# Editing a nanobody against LYR motif-containing protein 9

The target, LYR motif-containing protein 9 from Myrmicinae: MANRMVGSATINTSKQLYKYLLRECEKLPKHTQQFYKHSVKQSFKQHVSESDEERIQQIMEKALLDAKWVIQKYNQPGGTPTPK

The starting nanobody, 125 residues long: QVQLQESGGGLVQAGGSLRLSCAASGRTLSDYVIGWFRKAPGKEREFVAAILWNGDNPYYADSVKGRFAFSRDNAKNTVYLQMNSLKPEDTAVYYCVAQEEFMFLRPDASDYSYWGQGTQVTVSS

Co-folded model of the target and the binder:
């Protein structure tokens, strides 16, 4: 299994990724945290039965990219998210 | 390309029930989030409920928890919104929505690329 470096953390397992993503949700505005934490929990339940190692790595890579997108959405230059 | 068609709206007395359907066509929806938004006159589009297509636990807005139930029939590429104990404030056009997504349900209407045409729900007191 290839090592993944995210900031100062090394993420090699599903459990490490789960903990990392929940901690990243705590960086979000308080009113959004419950929503995104729910999403992380459901996403991991959805994929718990996956056994193909290459597919597992693709899932983990995609999850990290999606998390970066969420963090950047709330940390845009100027510090103000655009509401819709 | 995903196309969404809602049905099941109508007029109902307060306390009544309706079941909305959303048929998806075009592609298998693995790796999509599917959900419902609603728009009442003079109000912005409001999140109602969403689920990852292959997930088992929908997320509901607080205003509908315990009254609305989301379900899915994978063989028909169709999702349902069972709406019970309807209130006049539930009156709105209800939209089925979808977005390519792997990990996260999305709370904002602007995060969804695919929208149905909408179905009107009117709850009279």
């Amino acid at each position: 299994m290839a090592n993944r470096m995210v900031g100062s953390a090394t993420i090699n397992t599903s459990k490490q990724l789960y903990k990392y993503l929940l901690r990243e949700c705590e960086k979000l505005p308080k009113h959004t945290q419950q929503f995104y934490k729910h999403s992380v929990k459901q996403s991991f339940k959805q994929h718990v039965s996956e056994s193909d190692e290459e597919r597992i790595q693709q899932i983990m890579e995609k999850a990290l990219l999606d998390a970066k997108w969420v963090i950047q959405k709330y940390n845009q230059p100027g510090g103000t998210p655009t509401p819709k | 390309q995903v196309q969404l068609q809602e049905s099941g709206g109508g007029l109902v007395q307060a306390g009544g029930s309706l079941r909305l359907s959303c048929a998806a066509s075009g592609r298998t929806l693995s790796d999509y989030v599917i959900g419902w938004f609603r728009k009442a006159p003079g109000k912005e589009r409001e999140f109602v409920a969403a689920i990852l297509w292959n997930g088992d636990n929908p997320y509901y807005a607080d205003s509908v928890k315990g009254r609305f139930a989301f379900s899915r029939d994978n063989a028909k590429n169709t999702v349902y919104l069972q709406m019970n104990s309807l209130k006049p404030e539930d009156t709105a056009v209800y939209y089925c929505v979808a977005q390519e997504e792997f990990m996260f349900l999305r709370p904002d209407a602007s995060d969804y690329s695919y929208w149905g045409q909408g179905t009107q729900v009117t709850v009279s007191s």

The site is a helical surface within target residues L21 to Y74. Both chains are numbered sequentially, without an antibody numbering scheme. All structures and outcomes here are a model's predictions, plausible but untested by experiment.

Each step edits the current lead, the best binder so far. At first this is the starting nanobody, which the model cannot place reliably on the target.

## 1. What do N54S and D108E do?

The ranking hardly moves, and neither edit is kept. The CDR2 side chain shortens and the CDR3 acid lengthens, but the binding position stays uncertain, leaving no contacts to compare.

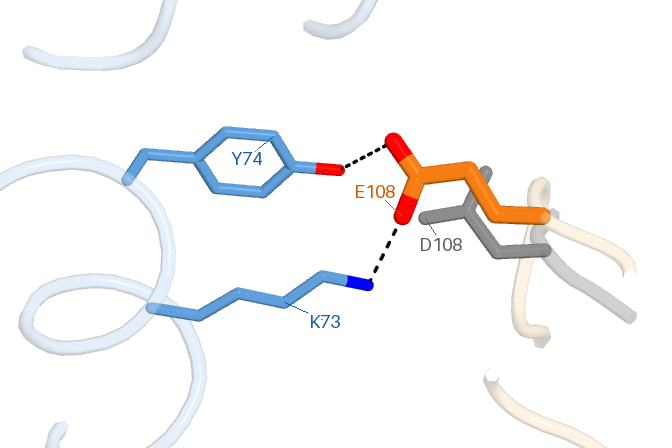
D108E is shown near target K73 and Y74, with the old side chain gray, the new one orange and target residues blue. Here and below, any dashes link polar atoms that lie close in one sampled model; the text goes by what most predictions agree on, which may be fewer bonds.

## 2. How does P107R fare?

It comes out ahead in the prediction and becomes the current lead. The nanobody now has a defined pose, with this CDR3 arginine against target T32, F35 and Y36. Its long side chain may suit that aromatic patch, and removing proline may also free the loop's backbone.

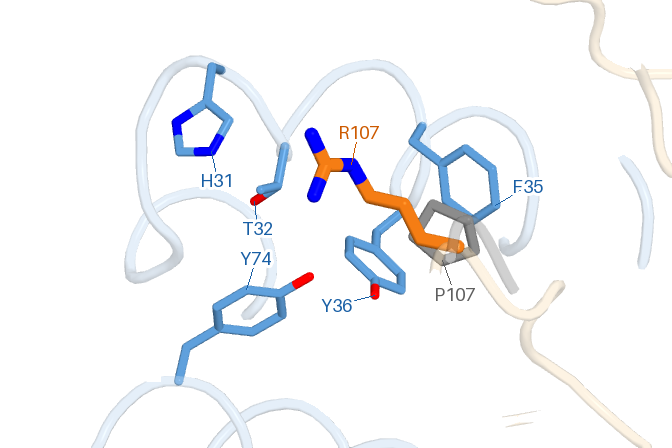
P107R is shown with target H31, T32, F35, Y36 and Y74.

## 3. What follows from D111I?

The design ranks far worse and is dropped. In CDR3, D111 rests against target W69 and forms a salt bridge with K73. With isoleucine the pose becomes uncertain, suggesting that a hydrophobic side chain cannot replace that charge pair.

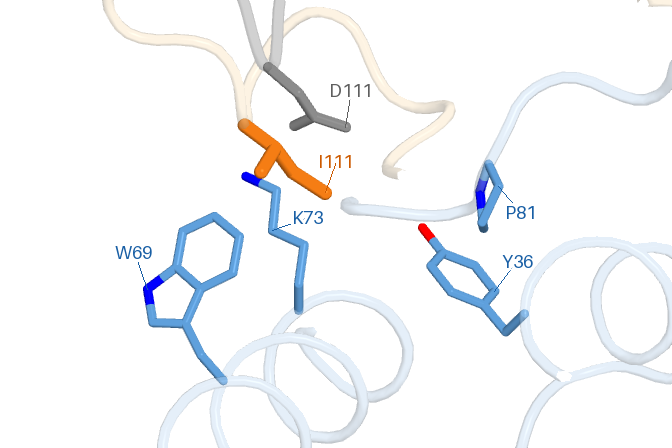
D111I is shown with target Y36, W69, K73 and P81.

## 4. How do L105K and D108Y compare with the lead?

The calculation disfavors them, and no reliable placement remains. In the lead's CDR3, L105 touches target F35 and S39, with a backbone hydrogen bond to the latter, while D108 pairs with target K73. Adding charge at 105 or removing it at 108 could be responsible.

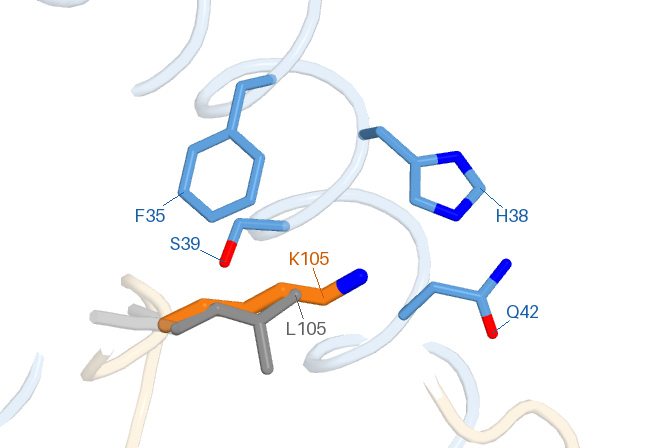
L105K is shown with target F35, H38, S39 and Q42.

## 5. What happens with F102L and L105R?

This pair comes out behind and is discarded. The lead's F102, in CDR3, lies against target K62 and makes a backbone hydrogen bond to S43. The variant shrinks that side chain and again puts a charge at 105, and its pose is unresolved.

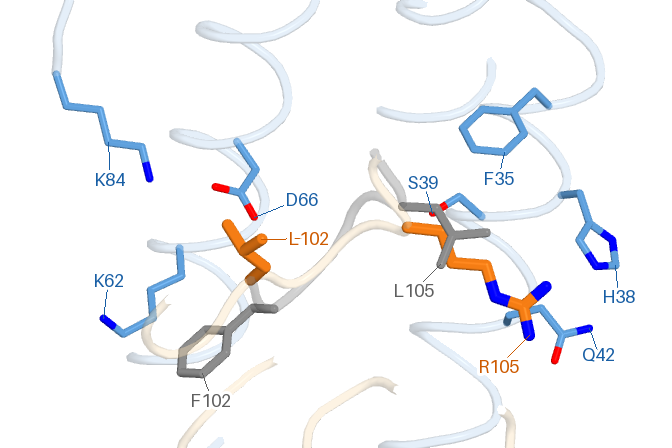
F102L and L105R are shown with target F35, H38, S39, Q42, K62, D66 and K84.

## 6. Where do F104N and R106H take the design?

The modelled interface deteriorates sharply, so the lead stands. Its F104 sits among target Y36, S39, V40, D66, A67 and V70, and its R106 leans on target W69. The variant has no dependable pose. Polar asparagine probably suits that largely hydrophobic pocket poorly, though the shorter histidine may contribute.

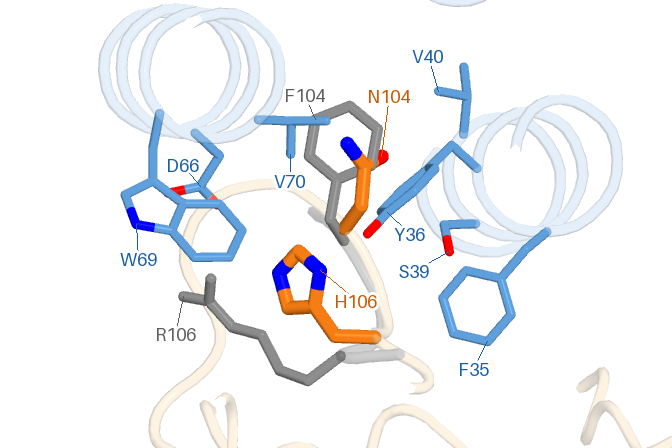
F104N and R106H are laid onto the earlier design's pose, with target F35, Y36, S39, V40, D66, W69 and V70.

## 7. What is the effect of N57F, M103K and L105Y?

Together they rank much worse and leave the placement uncertain. In the lead, CDR2's N57 makes a backbone hydrogen bond to target H38, and CDR3's M103 nestles among target L21, V40, S43, F44, A63 and D66. Burying lysine there is plausibly costly, but the new rings at 57 and 105 could also interfere.

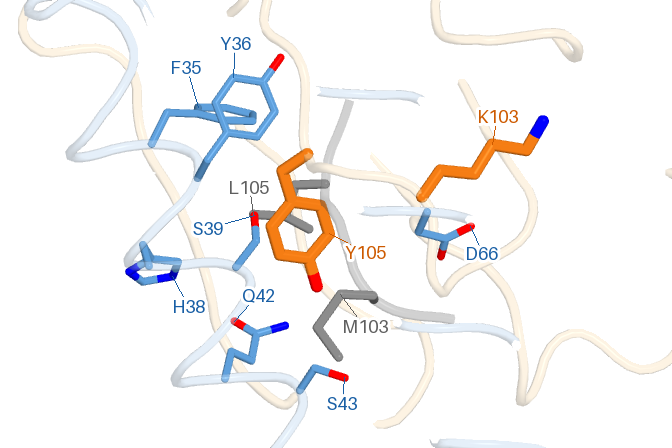
M103K and L105Y are laid onto the earlier design's pose, with target F35, Y36, H38, S39, Q42, S43 and D66.

## 8. How does the model judge R106G and D108Y?

They fall far behind, and the pose is lost. Glycine removes the side chain that meets target W69 and may loosen CDR3, while tyrosine cannot form the salt bridge to target K73. The lead is unchanged.

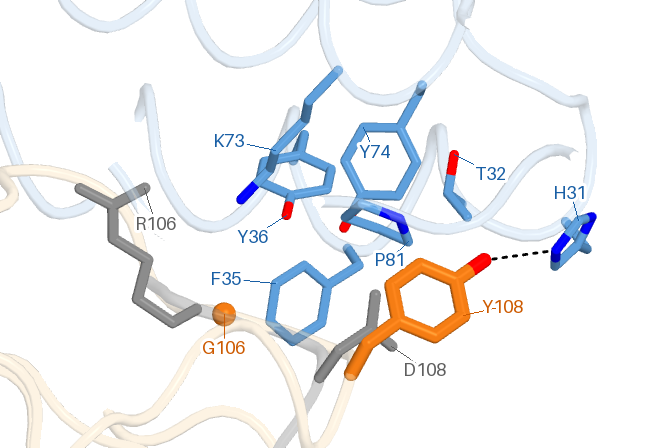
R106G and D108Y are shown with target H31, T32, F35, Y36, K73, Y74 and P81.

## 9. What does S110G do?

The prediction is about level, so serine stays. This CDR3 residue has no lasting target contact, and glycine only grazes target P83. Binder E101 loses contact with target D66, and binder F102 its backbone bond to target S43, at no evident cost.

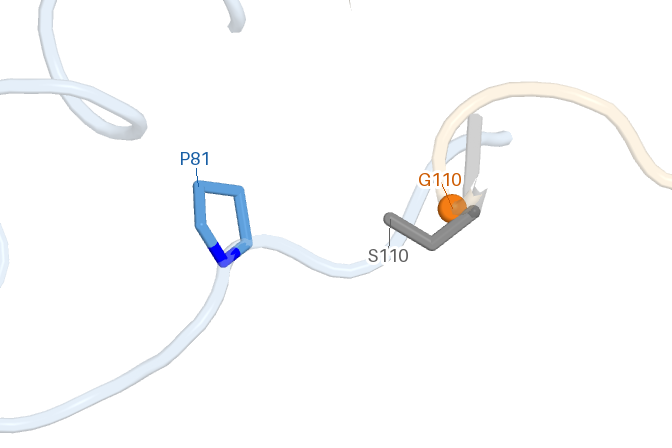
S110G is shown with target P81.

## 10. What comes of D31E and F104I?

The modelled interface improves greatly, and both edits enter the current lead. In CDR1, D31 has a salt bridge with target R55, whereas E31 has no steady partner. Of the pocket around F104, isoleucine touches only target D66.

Elsewhere, binder E101 gains a salt bridge to target K62, binder F102 reaches target H47 and binder M103 reaches target I59, while binder L52 and F102 lose contacts with target S43. CDR3 appears to resettle, but the contacts do not clearly explain so large a gain, and neither edit can take sole credit.

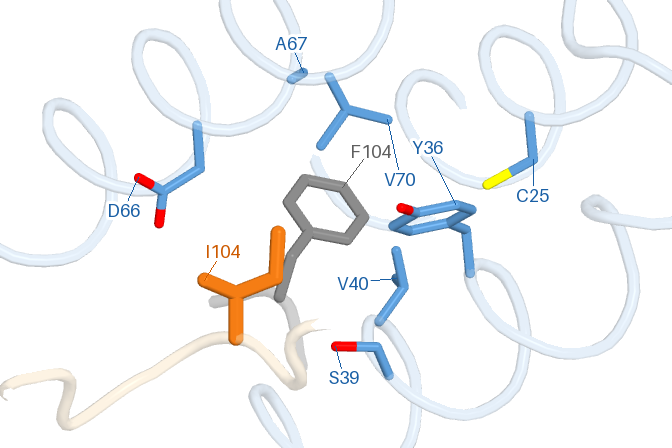
F104I is shown with target C25, Y36, S39, V40, D66, A67 and V70.

## 11. How does R107P fare?

It is strongly disfavored, so arginine stays. With proline, the contacts to target T32, F35 and Y36 disappear along with the defined pose. This lone edit reverses step 2 and supports arginine over proline in a second background.

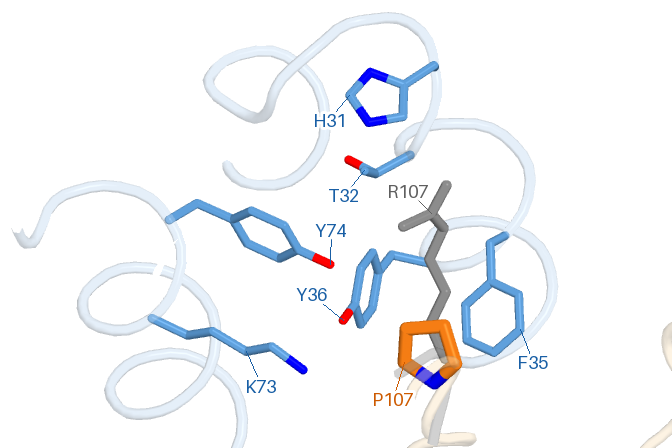
R107P is shown with target H31, T32, F35, Y36, K73 and Y74.

## 12. What changes with N54Y and M103H?

The variant ranks far worse and is set aside. Tyrosine turns CDR2's faint contact with target Q46 into a fuller one. Histidine hydrogen-bonds to target S43 and, through a backbone bond, D66, but loses methionine's contacts with target I59 and A63. Binder D108 also loses its hydrogen bond to target Y74. The polar gains may not repay the lost hydrophobic contact.

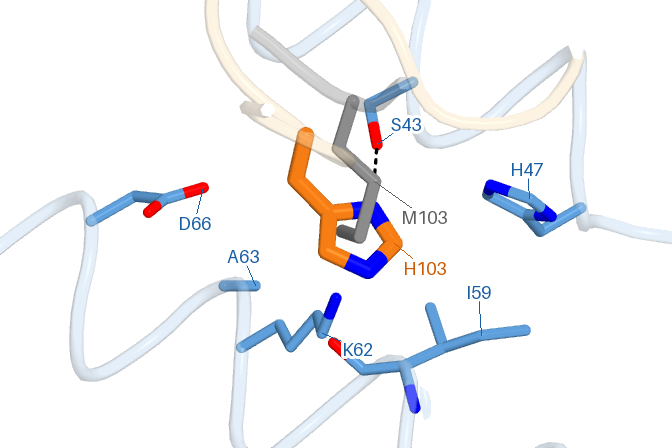
M103H is shown with target S43, H47, I59, K62, A63 and D66.

## 13. What do G55R, N57Q and Y59D bring?

These CDR2 edits come out far behind, with no trustworthy pose. In the lead, G55 skims target Q42 and Q46, N57 makes backbone hydrogen bonds to target H38 and Q42, and Y59 covers target Q34, F35 and H38. Crowding at 55 or losing the ring at 59 are possible causes.

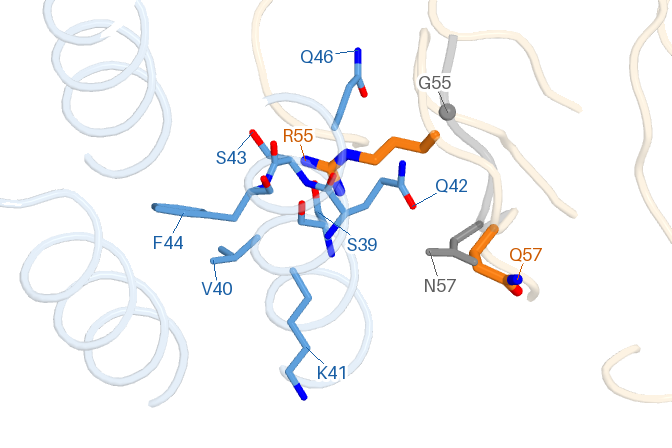
G55R and N57Q are laid onto the earlier design's pose, with target S39, V40, K41, Q42, S43, F44 and Q46.

## 14. How do L52N, G55Y and E101K rank?

They rank much worse, and the model cannot settle on a placement. In the lead, CDR2's L52 and G55 only brush target Q42 and Q46. CDR3's E101 pairs with target K62 but sits near the like-charged D66. Lysine would swap that attraction and repulsion, while tyrosine may crowd CDR2.

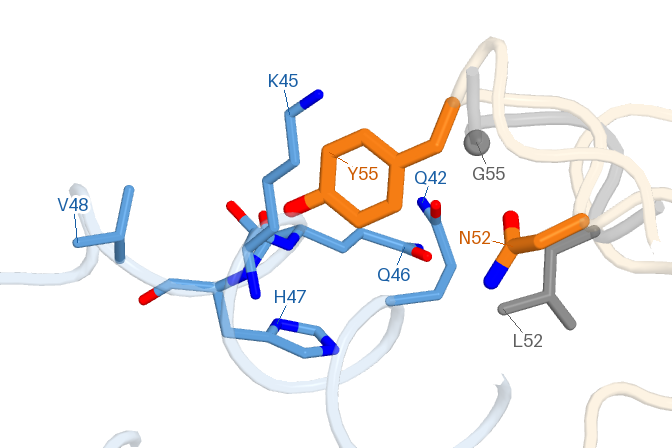
G55Y and L52N are laid onto the earlier design's pose, with target Q42, K45, Q46, H47 and V48.

## 15. What results from Y59R, F102L and L105I?

The calculation heavily disfavors the set, and the pose is unresolved. Binder Y59 and L105 both meet target F35, while binder F102 lies against target H47 and K62. Losing both rings and altering the branching at 105 may spoil these fits, though no edit is isolated.

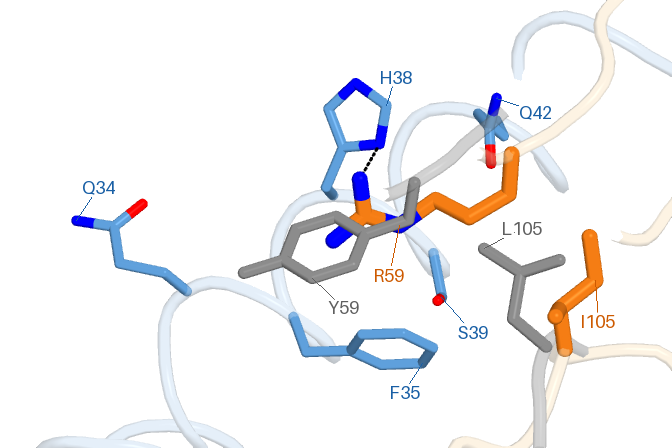
Y59R and L105I are shown with target Q34, F35, H38, S39 and Q42.

## 16. What happens with D108Y and D111E?

The design falls far behind, lacking a reliable pose. Both of the lead's aspartates pair with target K73, and D108 also hydrogen-bonds to target Y74. Keeping a longer acid at 111 does not rescue a variant without one at 108.

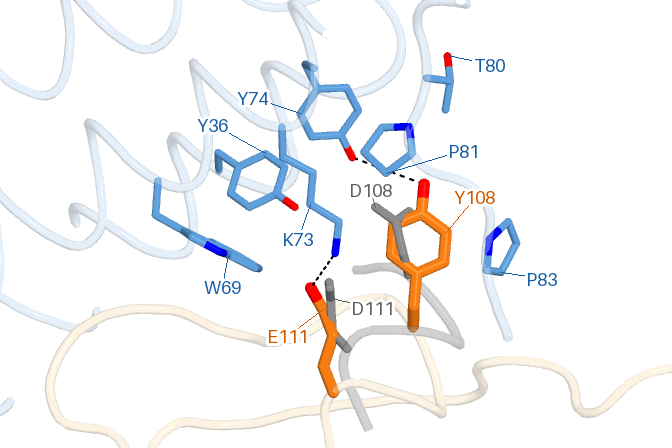
D108Y and D111E are shown with target Y36, W69, K73, Y74, T80, P81 and P83.

## 17. What is the result of N57Y and E101F?

The modelled interface deteriorates greatly, and the lead stands. Tyrosine touches target Q42 but loses the backbone bonds to H38 and Q42. Phenylalanine gives up the salt bridge to target K62 and hardly reaches Q46. Binder I104 gains contact with target Y36 and V70, apparently too little to compensate.

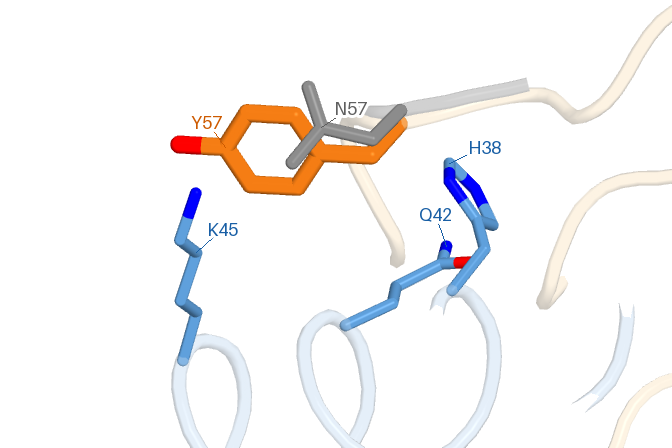
N57Y is shown with target H38, Q42 and K45.

## 18. How do N57D and L105A perform?

They rank far worse and are not kept. Aspartate hydrogen-bonds to target Q42 and pairs with K45, but leaves H38. Alanine retains contact with target F35 and the backbone bond to S39, while binder F102 loses target H47 and K62. Those losses may outweigh the new salt bridge.

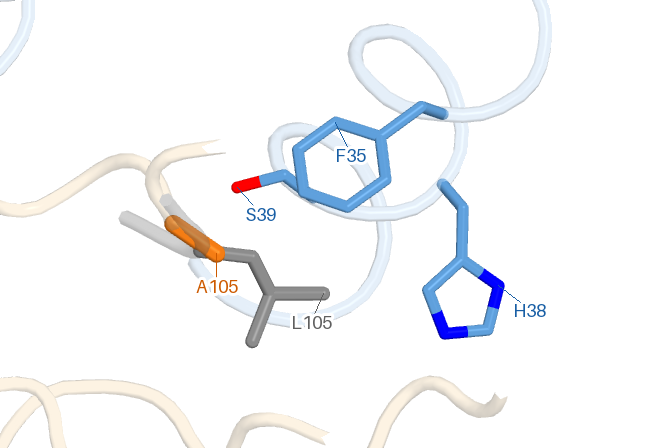
L105A is shown with target F35, H38 and S39.

## 19. What follows from V33A, E101A and I104F?

The trio comes out ahead and becomes the current lead. CDR1 position 33 has no steady target contact before or after. Alanine at 101 gives up the salt bridge to target K62, which binder E31 takes over, and removes the like charge beside target D66.

Phenylalanine at 104 refills the pocket of target Y36, S39, V40, A67 and V70 and adds a backbone hydrogen bond to D66. Binder F102 shifts from target H47 to I59 and A63. Fuller burial and less repulsion plausibly help, but the edits' shares are unknown.

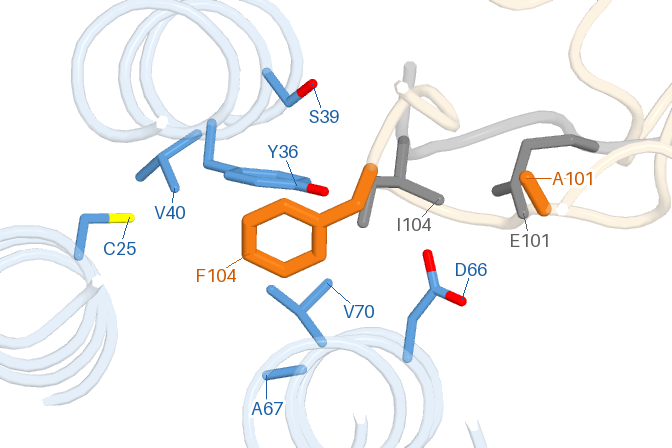
I104F and E101A are shown with target C25, Y36, S39, V40, D66, A67 and V70.

## What does this target want from a binder?

The best design overall comes from step 19: QVQLQESGGGLVQAGGSLRLSCAASGRTLSEYAIGWFRKAPGKEREFVAAILWNGDNPYYADSVKGRFAFSRDNAKNTVYLQMNSLKPEDTAVYYCVAQEAFMFLRRDASDYSYWGQGTQVTVSS

It carries D31E, V33A, E101A and P107R, ranks far better than the start and has a confidently predicted interface.

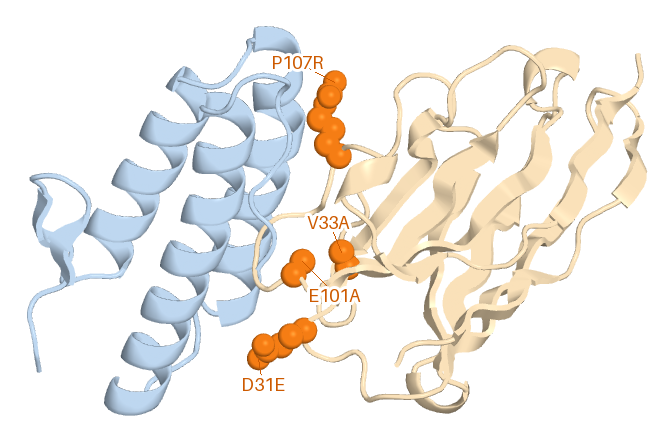
The whole final complex shows the target in pale blue, the binder in pale orange and side chains that differ from the start as orange spheres.

The predictions favor a hydrophobic CDR3 core. Binder F102 meets target I59, K62 and A63, binder M103 meets target L21, F44 and A63, and binder F104 fills the pocket by target Y36, V40 and V70. All three make backbone hydrogen bonds to target D66. Isoleucine at 104 also appears in a favored design.

Around this core, the calculation favors binder L105 and R107 against target F35, binder R106 beside target W69 and D66, aspartates at 108 and 111 for target K73, and binder E31 for target K62. In CDR2, polar N54 and N57 bond along target H38, Q42 and Q46, while aromatic Y59 joins framework F47 on target F35.

The clearest things to avoid in the predictions are proline at 107 and isoleucine at 111, each tested alone. Combined edits also caution against polar or charged residues at 103 to 105, tyrosine at 108, bulk at 55, and replacing N57 or Y59.